# Editing a minibinder against TerB

The target was the tellurite resistance protein TerB from Robiginitomaculaceae.

Target sequence: MPKLTLDDILTPLAITVIIDEKVPDPEMWSFIEQGLGLAELFGIKGLKPKDLKNWYFEHADEMKKKLSSSRKNTYILRVLTRFKEDIEIENVFDAMVAISVSDKEFHIDESELIRSAANIWGFQRPPIKVTKK

Starting binder sequence: QRFKKRPLTKKEKKKFKKIYKRFKKKYGLDIEEEVFLRIAQNIIEHVKKGEPPFNPILKDLAKEVKKVLKQ

Predicted starting complex, target first:
């Protein structure tokens, strides 16, 4: 099984922030919090919040370009299919949902990205314990 | 909660491999055949529950899944 890179781990979380088209502080801090936890779970240690913020802004324009292109849906498929183990998939999905609900006005059932992830990974719906309205 | 994994039958695998080749050309997919077959496997349960995908590629795949399941 190919080893996951930091880019593989952070990209699905980052596109969750970008697709919402709202860049409020709660979503960015949720991205950092979830990204740090996920990276540690996947064996990448020593990262600080600043490292993830720098990573995001270094990669943001490229990700936004792909998400606004005719290849958007193919890109989303590639990003999400990097994860093959059940435990990896479950943790990444939980992180994406946590980021999506961080602004408290988000309705998880309306998210095209989250529903696409559920289709790809075989979730019935987002886990109840991470849904905050 | 994830759906229970349902293995594809040999007939289903053969049909989805043909669908993969068509989808790879149509959408410019850069994912492997094995990965595509797992996506199809997972979508079977969504199709059975009548839950349409939002992603256009997955919508198209769900149509193919319906055809395969009716055969």
């Amino acid at each position: 099984m190919p080893k996951l890179t930091l880019d593989d781990i952070l990209t699905p979380l980052a596109i969750t922030v970008i697709i919402d088209e709202k860049v409020p502080d709660p979503e960015m801090w949720s991205f950092i919090e979830q990204g740090l936890g996920l990276a540690e779970l996947f064996g990448i240690k020593g990262l600080k919040p600043k490292d993830l913020k720098n990573w995001y802004f270094e990669h943001a324009d490229e990700m936004k370009k792909k998400l606004s292109s005719s290849r958007k849906n193919t890109y989303i498929l590639r990003v999400l299919t990097r994860f093959k183990e059940d435990i990896e998939i479950e943790n990444v999905f939980d992180a994406m949902v946590a980021i999506s609900v961080s602004d408290k006005e988000f309705h998880i059932d309306e998210s095209e990205l989250i529903r696409s992830a559920a289709n790809i990974w075989g979730f019935q719906r987002p886990p109840i314990k991470v849904t905050k309205k | 909660q994830r759906f229970k994994k349902r293995p594809l039958t040999k007939k289903e695998k053969k049909k989805f491999k043909k669908i993969y080749k068509r989808f790879k050309k149509k959408y410019g997919l850069d994912i492997e055949e094995e990965v595509f077959l797992r996506i199809a496997q997972n979508i079977i349960e969504h199709v059975k529950k009548g839950e349409p995908p939002f992603n256009p590629i997955l919508k198209d795949l769900a149509k193919e899944v319906k055809k395969v399941l009716k055969q």

All structures and binding outcomes described here were predicted by computer, not measured.

## 1. Y27D and P56E

With Y27D and P56E, predicted affinity fell below that of the starting design, the initial reference. Binder Y27, in helix 1, had hydrogen-bonded through its backbone to target T74, and P56, in helix 3, had rested against target N73. Both acidic replacements only grazed these partners. Removing the rings may have loosened the local fit.

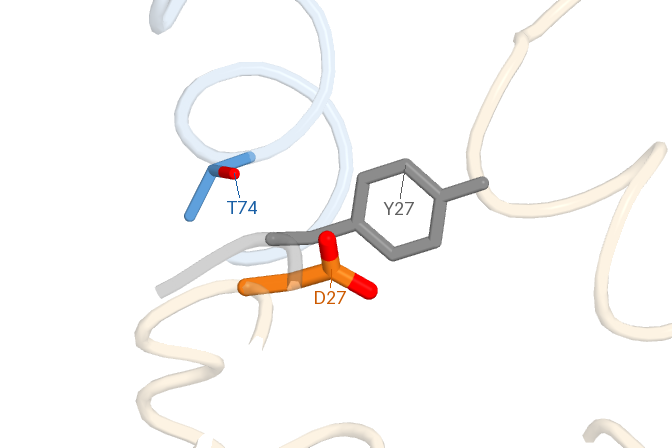
Y27D beside target T74, with the old side chain gray, the new one orange and target residues blue. In every panel, a dashed line is a polar contact in that particular model; the text goes by what most predictions agree on, which may be fewer bonds.

## 2. N55V and I57V

N55V and I57V brought a large predicted loss. In the loop before helix 3, V55 still touched target N73 but could not reproduce the asparagine's hydrogen bond. Binder I57 had lain against target N73 and L77, whereas the shorter valine scarcely reached L77. Binder L58 also lost target N119, suggesting that this whole segment was less well seated.

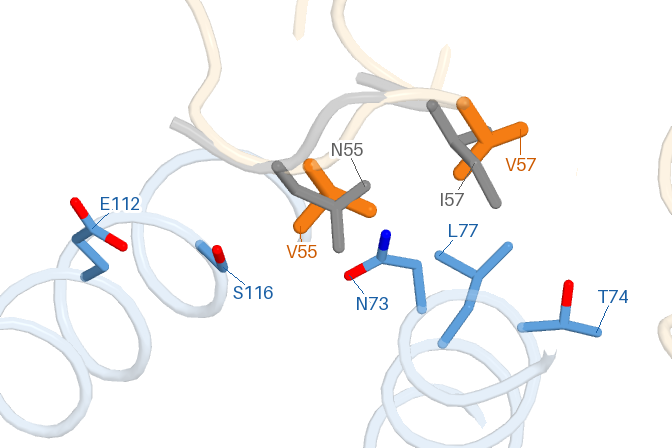
N55V and I57V with target N73, T74, L77, E112 and S116.

## 3. Y27K and N55G

Predicted affinity fell with Y27K and N55G. Binder K27 lost the backbone hydrogen bond to target T74, as aspartate had, so neither charge preserved it. G55, lacking a side chain, made no lasting contact with the target. A new backbone hydrogen bond from binder F54 to target N119 apparently did not compensate.

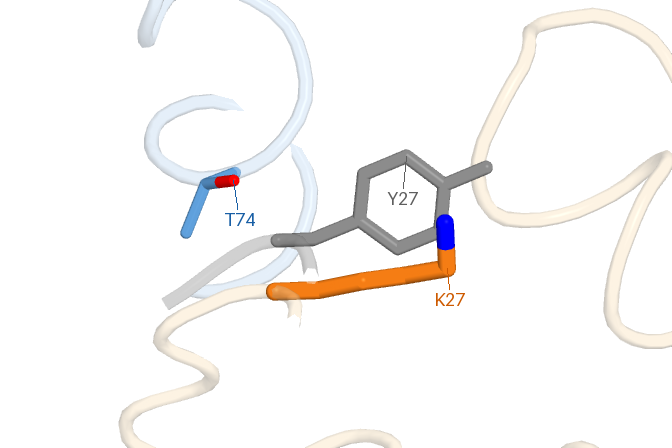
Y27K beside target T74.

## 4. N55Y and P56Q

The variant carrying N55Y and P56Q showed a predicted loss. Binder Y55 spread across target N73, I76 and S116 but gave up the hydrogen bond to N73, which Q56 hardly touched. Binder I31 and I39 gained contact with target L77, while I57 lost it and L58 lost target N119. The larger side chains may have displaced helix 3.

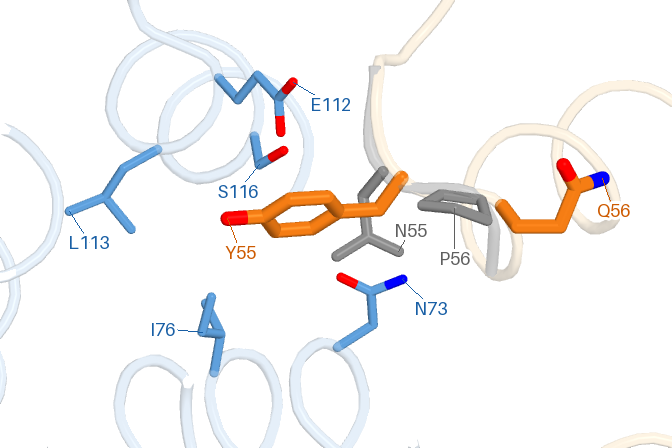
N55Y and P56Q with target N73, I76, E112, L113 and S116.

## 5. N55R and L58Y

Predicted affinity fell sharply with N55R and L58Y. In the reference, binder N55 hydrogen-bonded to target N73, and L58, in helix 3, nestled against target S116, N119 and I120. The variant could not be placed reliably on the target, leaving its contacts unknown. Crowding by either larger side chain was a plausible cause.

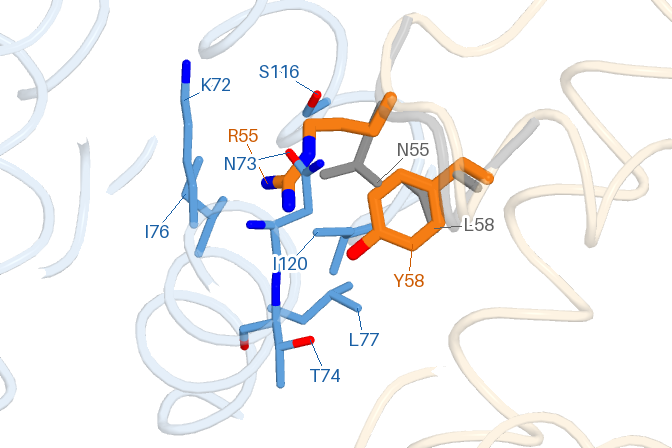
N55R and L58Y laid onto the reference pose, near target N73, L77, S116 and I120.

## 6. V35S and N55L

V35S and N55L left predicted affinity about level, and the reference was retained. In helix 2, S35 kept the valine's contact with target T81 and added a hydrogen bond to target K84. Binder L55 exchanged target N73 for contact with S116. The hydrogen bond to N73 therefore seemed dispensable here, although a benefit from serine could have masked its cost.

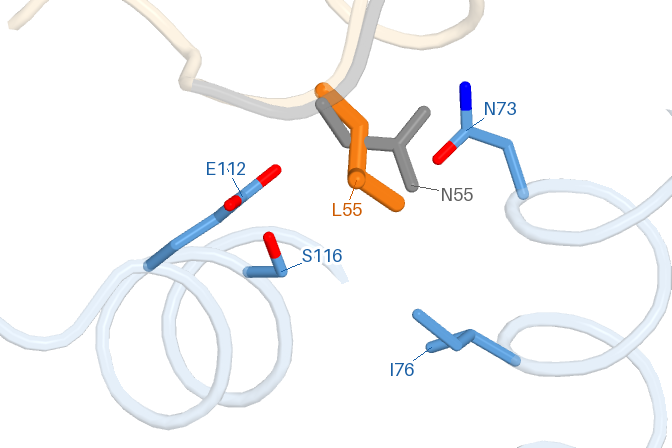
N55L with target N73, I76, E112 and S116.

## 7. R2A and F54I

Predicted affinity changed little with R2A and F54I, which were not kept. In the binder's N-terminal loop, R2 had formed a salt bridge with target D86, hydrogen-bonded to the W121 backbone and touched I89, G122 and F123. Alanine retained only F123. Binder I54 preserved the phenylalanine's contacts with target E112 and R115, while I57 lost target L77. The contacts did not explain why these losses cost so little.

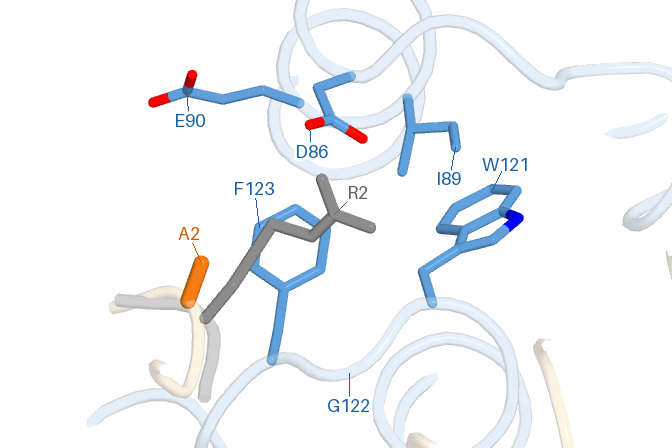
R2A with target D86, I89, W121, G122 and F123.

## 8. P53S and F54Y

P53S and F54Y produced neither a clear predicted gain nor a loss, so the reference stood. Both lay in the loop before helix 3. Binder S53 replaced the proline's packing against target N119 with a hydrogen bond, and Y54 stayed against target R115 but left E112. These exchanges may have roughly balanced.

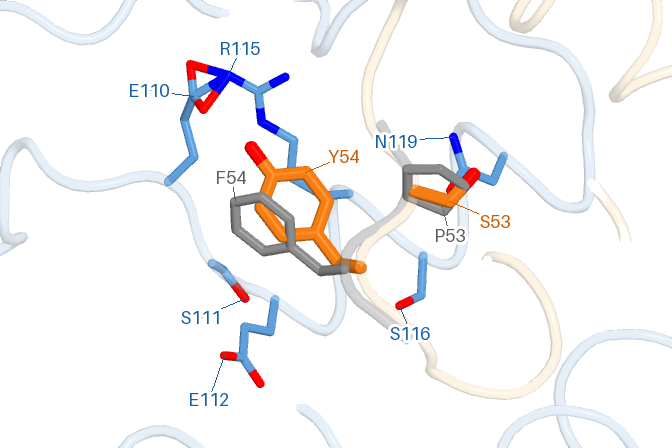
P53S and F54Y with target E112, R115, S116 and N119.

## 9. L29F and N42Q

A predicted loss followed L29F and N42Q. Loop position 29 of the binder remained peripheral with either side chain. In helix 2, N42 had hydrogen-bonded to the backbone of target I120, and the longer glutamine lost that bond while still touching G122, suggesting that reach mattered. Contacts also shifted elsewhere: binder R38 gained a salt bridge with target D86, and Y27 lost its bond to target T74.

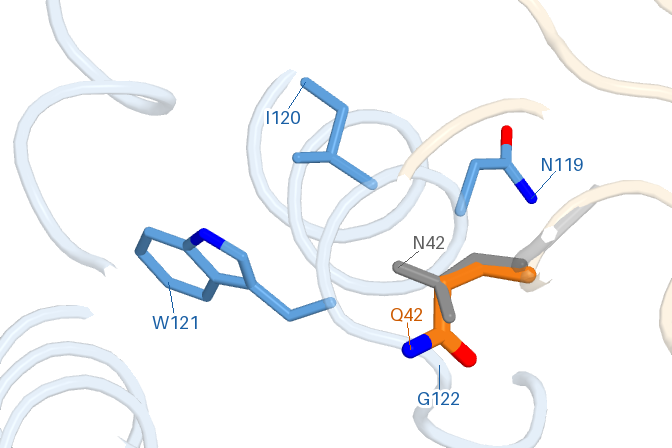
N42Q with target N119, I120, W121 and G122.

## 10. I31V and I57R

I31V and I57R caused a steep fall in predicted affinity, and no dependable bound arrangement emerged. Binder I31, in the loop before helix 2, had leaned on target R78, and I57 on target N73 and L77. A long, charged arginine probably suited the hydrophobic L77 poorly, though the shortening at position 31 could also have contributed.

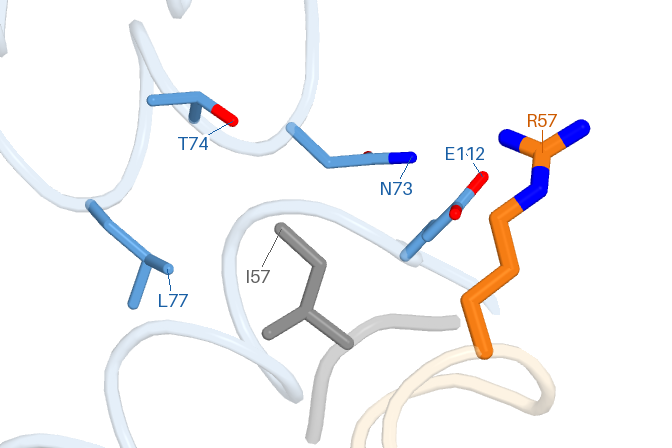
I57R laid onto the reference pose, near target N73, T74, L77 and E112.

## 11. N42L and P56A

Predicted affinity dropped far below the reference with N42L and P56A. Binder L42 touched target W121 and G122, but its nonpolar side chain could not hydrogen-bond to the I120 backbone. A56 made only glancing contact with target N73. Both replacements of N42 had now lost the same bond, which suggested a need for a short amide, although neither was tested alone.

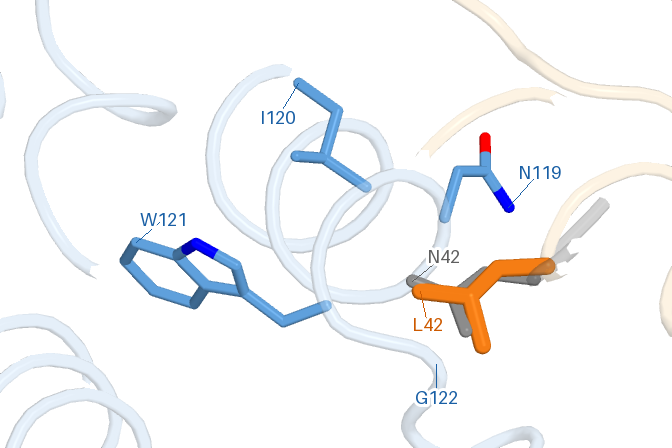
N42L with target N119, I120, W121 and G122.

## 12. R2K and F3K

R2K and F3K gave a predicted loss. Binder K2 kept the salt bridge with target D86 but lost I89, W121 and G122. Binder F3 had covered target G122, F123 and Q124 and formed a backbone hydrogen bond with G122; lysine retained only the Q124 contact. The backbone bond between binder Q1 and target Q124 also vanished. Since R2A had been tolerated, removal of the aromatic ring was the likelier cause.

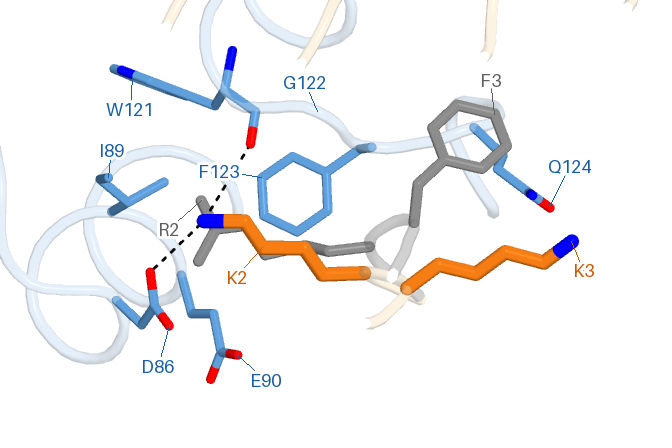
R2K and F3K with target D86, I89, W121, G122, F123 and Q124.

## 13. P53V and F54Y

Predicted affinity rose with P53V and F54Y, and this variant became the reference. Binder V53 only brushed target N119, but the backbones of P52 and Y54 now hydrogen-bonded to it, with Y54 still against target R115. Binder H46 gained contact with target G122 and lost its bond to the A118 backbone.

Variant 8 differed only in having serine at position 53, so valine made the difference in the presence of Y54. Its branched side chain may have favored a loop shape that presented the backbone to target N119.

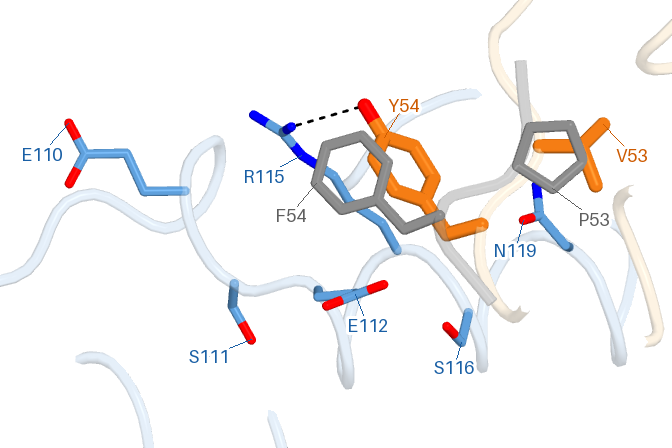
P53V and F54Y with target E112, R115, S116 and N119.

## 14. R2E and E51W

R2E and E51W led to a large predicted loss against the new reference. Binder E2 kept only target F123, losing the arginine's salt bridge and other contacts. Loop residue W51 settled against target Q124, which glutamate had scarcely reached, while binder H46 lost target G122 and F123. Alanine had been tolerated at position 2, so repulsion from target D86 and E90, or disruption by the tryptophan, seemed likelier than lost contacts alone.

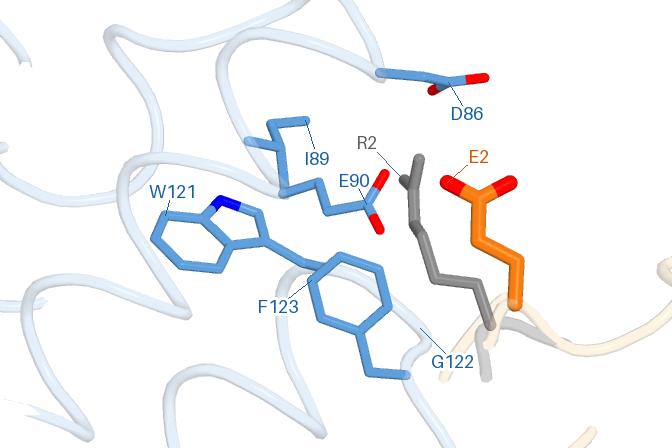
R2E with target D86, I89, E90, W121, G122 and F123.

## 15. Q1M and F3K

With Q1M and F3K, predicted affinity fell. Binder M1 and K3 preserved the backbone hydrogen bonds to target Q124 and G122, respectively, but the phenylalanine's packing against those residues disappeared. Backbone pairing alone thus seemed insufficient to hold the N-terminal loop as well as before.

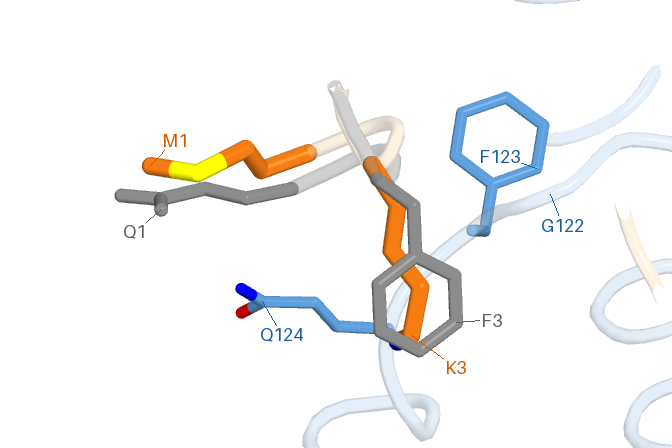
Q1M and F3K with target G122, F123 and Q124.

## 16. F3A and L58I

The pairing of F3A and L58I yielded a predicted loss. Binder A3 kept its backbone bond to target G122 and its contact with Q124, but no longer covered G122. I58, branched closer to the backbone than leucine, retained target I120 and lost N119. Binder H46 also lost target G122, and P52 its bond to N119. Thinner packing at either edited site could have been responsible.

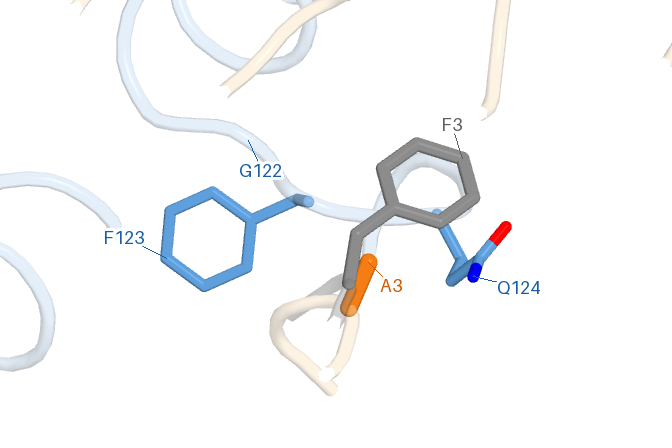
F3A with target G122, F123 and Q124.

## 17. V35E and H46Y

V35E and H46Y delivered a predicted gain and were carried into the new reference. In helix 2, E35 kept contact with target T81 and formed a salt bridge with K84, perhaps offsetting the positive charge of binder R38, now close to that lysine. Binder Y46 retained the histidine's packing against target N119 and G122 and its bond to the F123 backbone, while trading a hydrogen bond with N119 for one with the A118 backbone. Binder I43 and P52 lost their contacts with N119. Either edit, or both, could have supplied the gain.

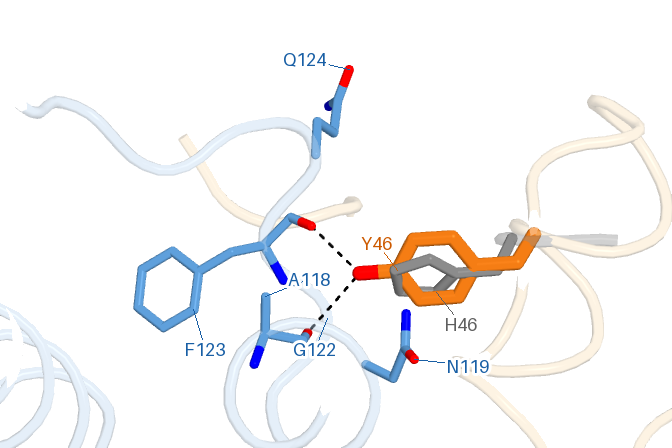
H46Y with target A118, N119, G122, F123 and Q124.

## 18. K13I and E35Q

Predicted affinity held about steady with K13I and E35Q, and the reference was unchanged. Binder position 13, in helix 1, made no persistent target contact with either residue. Q35 lost the salt bridge but stayed against target T81 and K84 and hydrogen-bonded to the T81 backbone. New hydrogen bonds joined binder R38 to the target K84 backbone and the binder Y27 backbone to target R71. A neutral polar residue apparently served as well as a charged one.

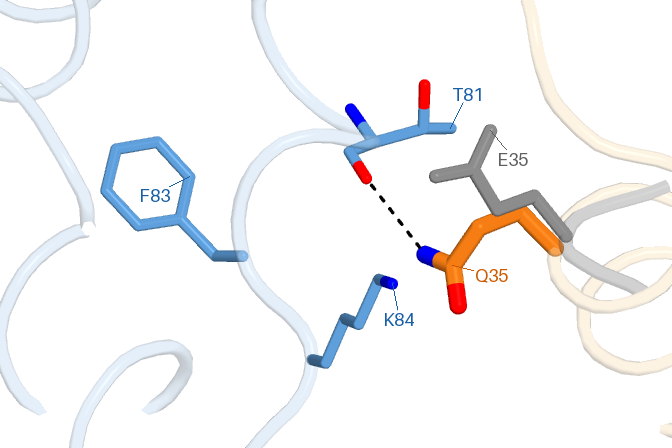
E35Q with target T81, F83 and K84.

## What the target wants from a binder

The best design was variant 17, carrying V35E, H46Y, P53V and F54Y. Its predicted affinity was far above that of the start, and its interface was modelled with confidence.

Final binder sequence: QRFKKRPLTKKEKKKFKKIYKRFKKKYGLDIEEEEFLRIAQNIIEYVKKGEPVYNPILKDLAKEVKKVLKQ

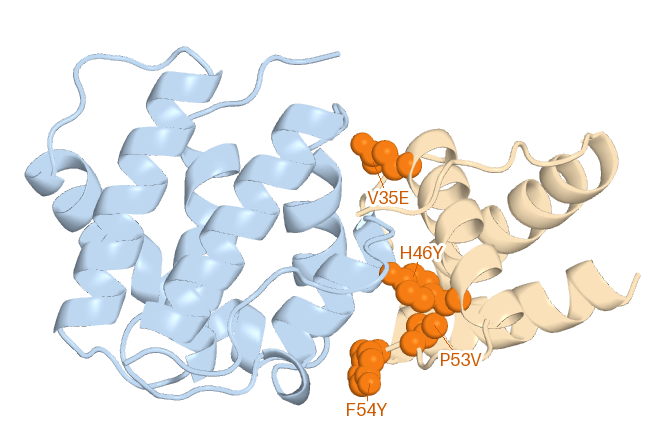
The final complex, with the target pale blue, the binder pale orange and side chains that differ from the start as orange spheres.

Because edits came in pairs, most preferences for single positions were inferences. Along target A118 to Q124, the predictions favored hydrogen bonds to the backbone supported by close packing. The binder supplied these through an aromatic F3, the short amide of N42 and the ring and hydroxyl of Y46. Its V53 and Y54 suited the loop beside target R115 and N119.

Against target L77, R78 and I120, the predictions favored keeping the binder's aliphatic I31, I57 and L58, with Y27 and P56 near target T74 and N73. Binder N55 was the safest choice beside N73, although leucine was tolerated alongside V35S. At binder position 35, glutamate or glutamine suited target T81 and K84.

The predictions argued against an acid at binder position 2, facing target D86 and E90, and against charges at positions 27 and 57. They also disfavored bulky residues at 55 and 58, shortening I57, and giving up the ring of F3 or the backbone-directed hydrogen bond of N42.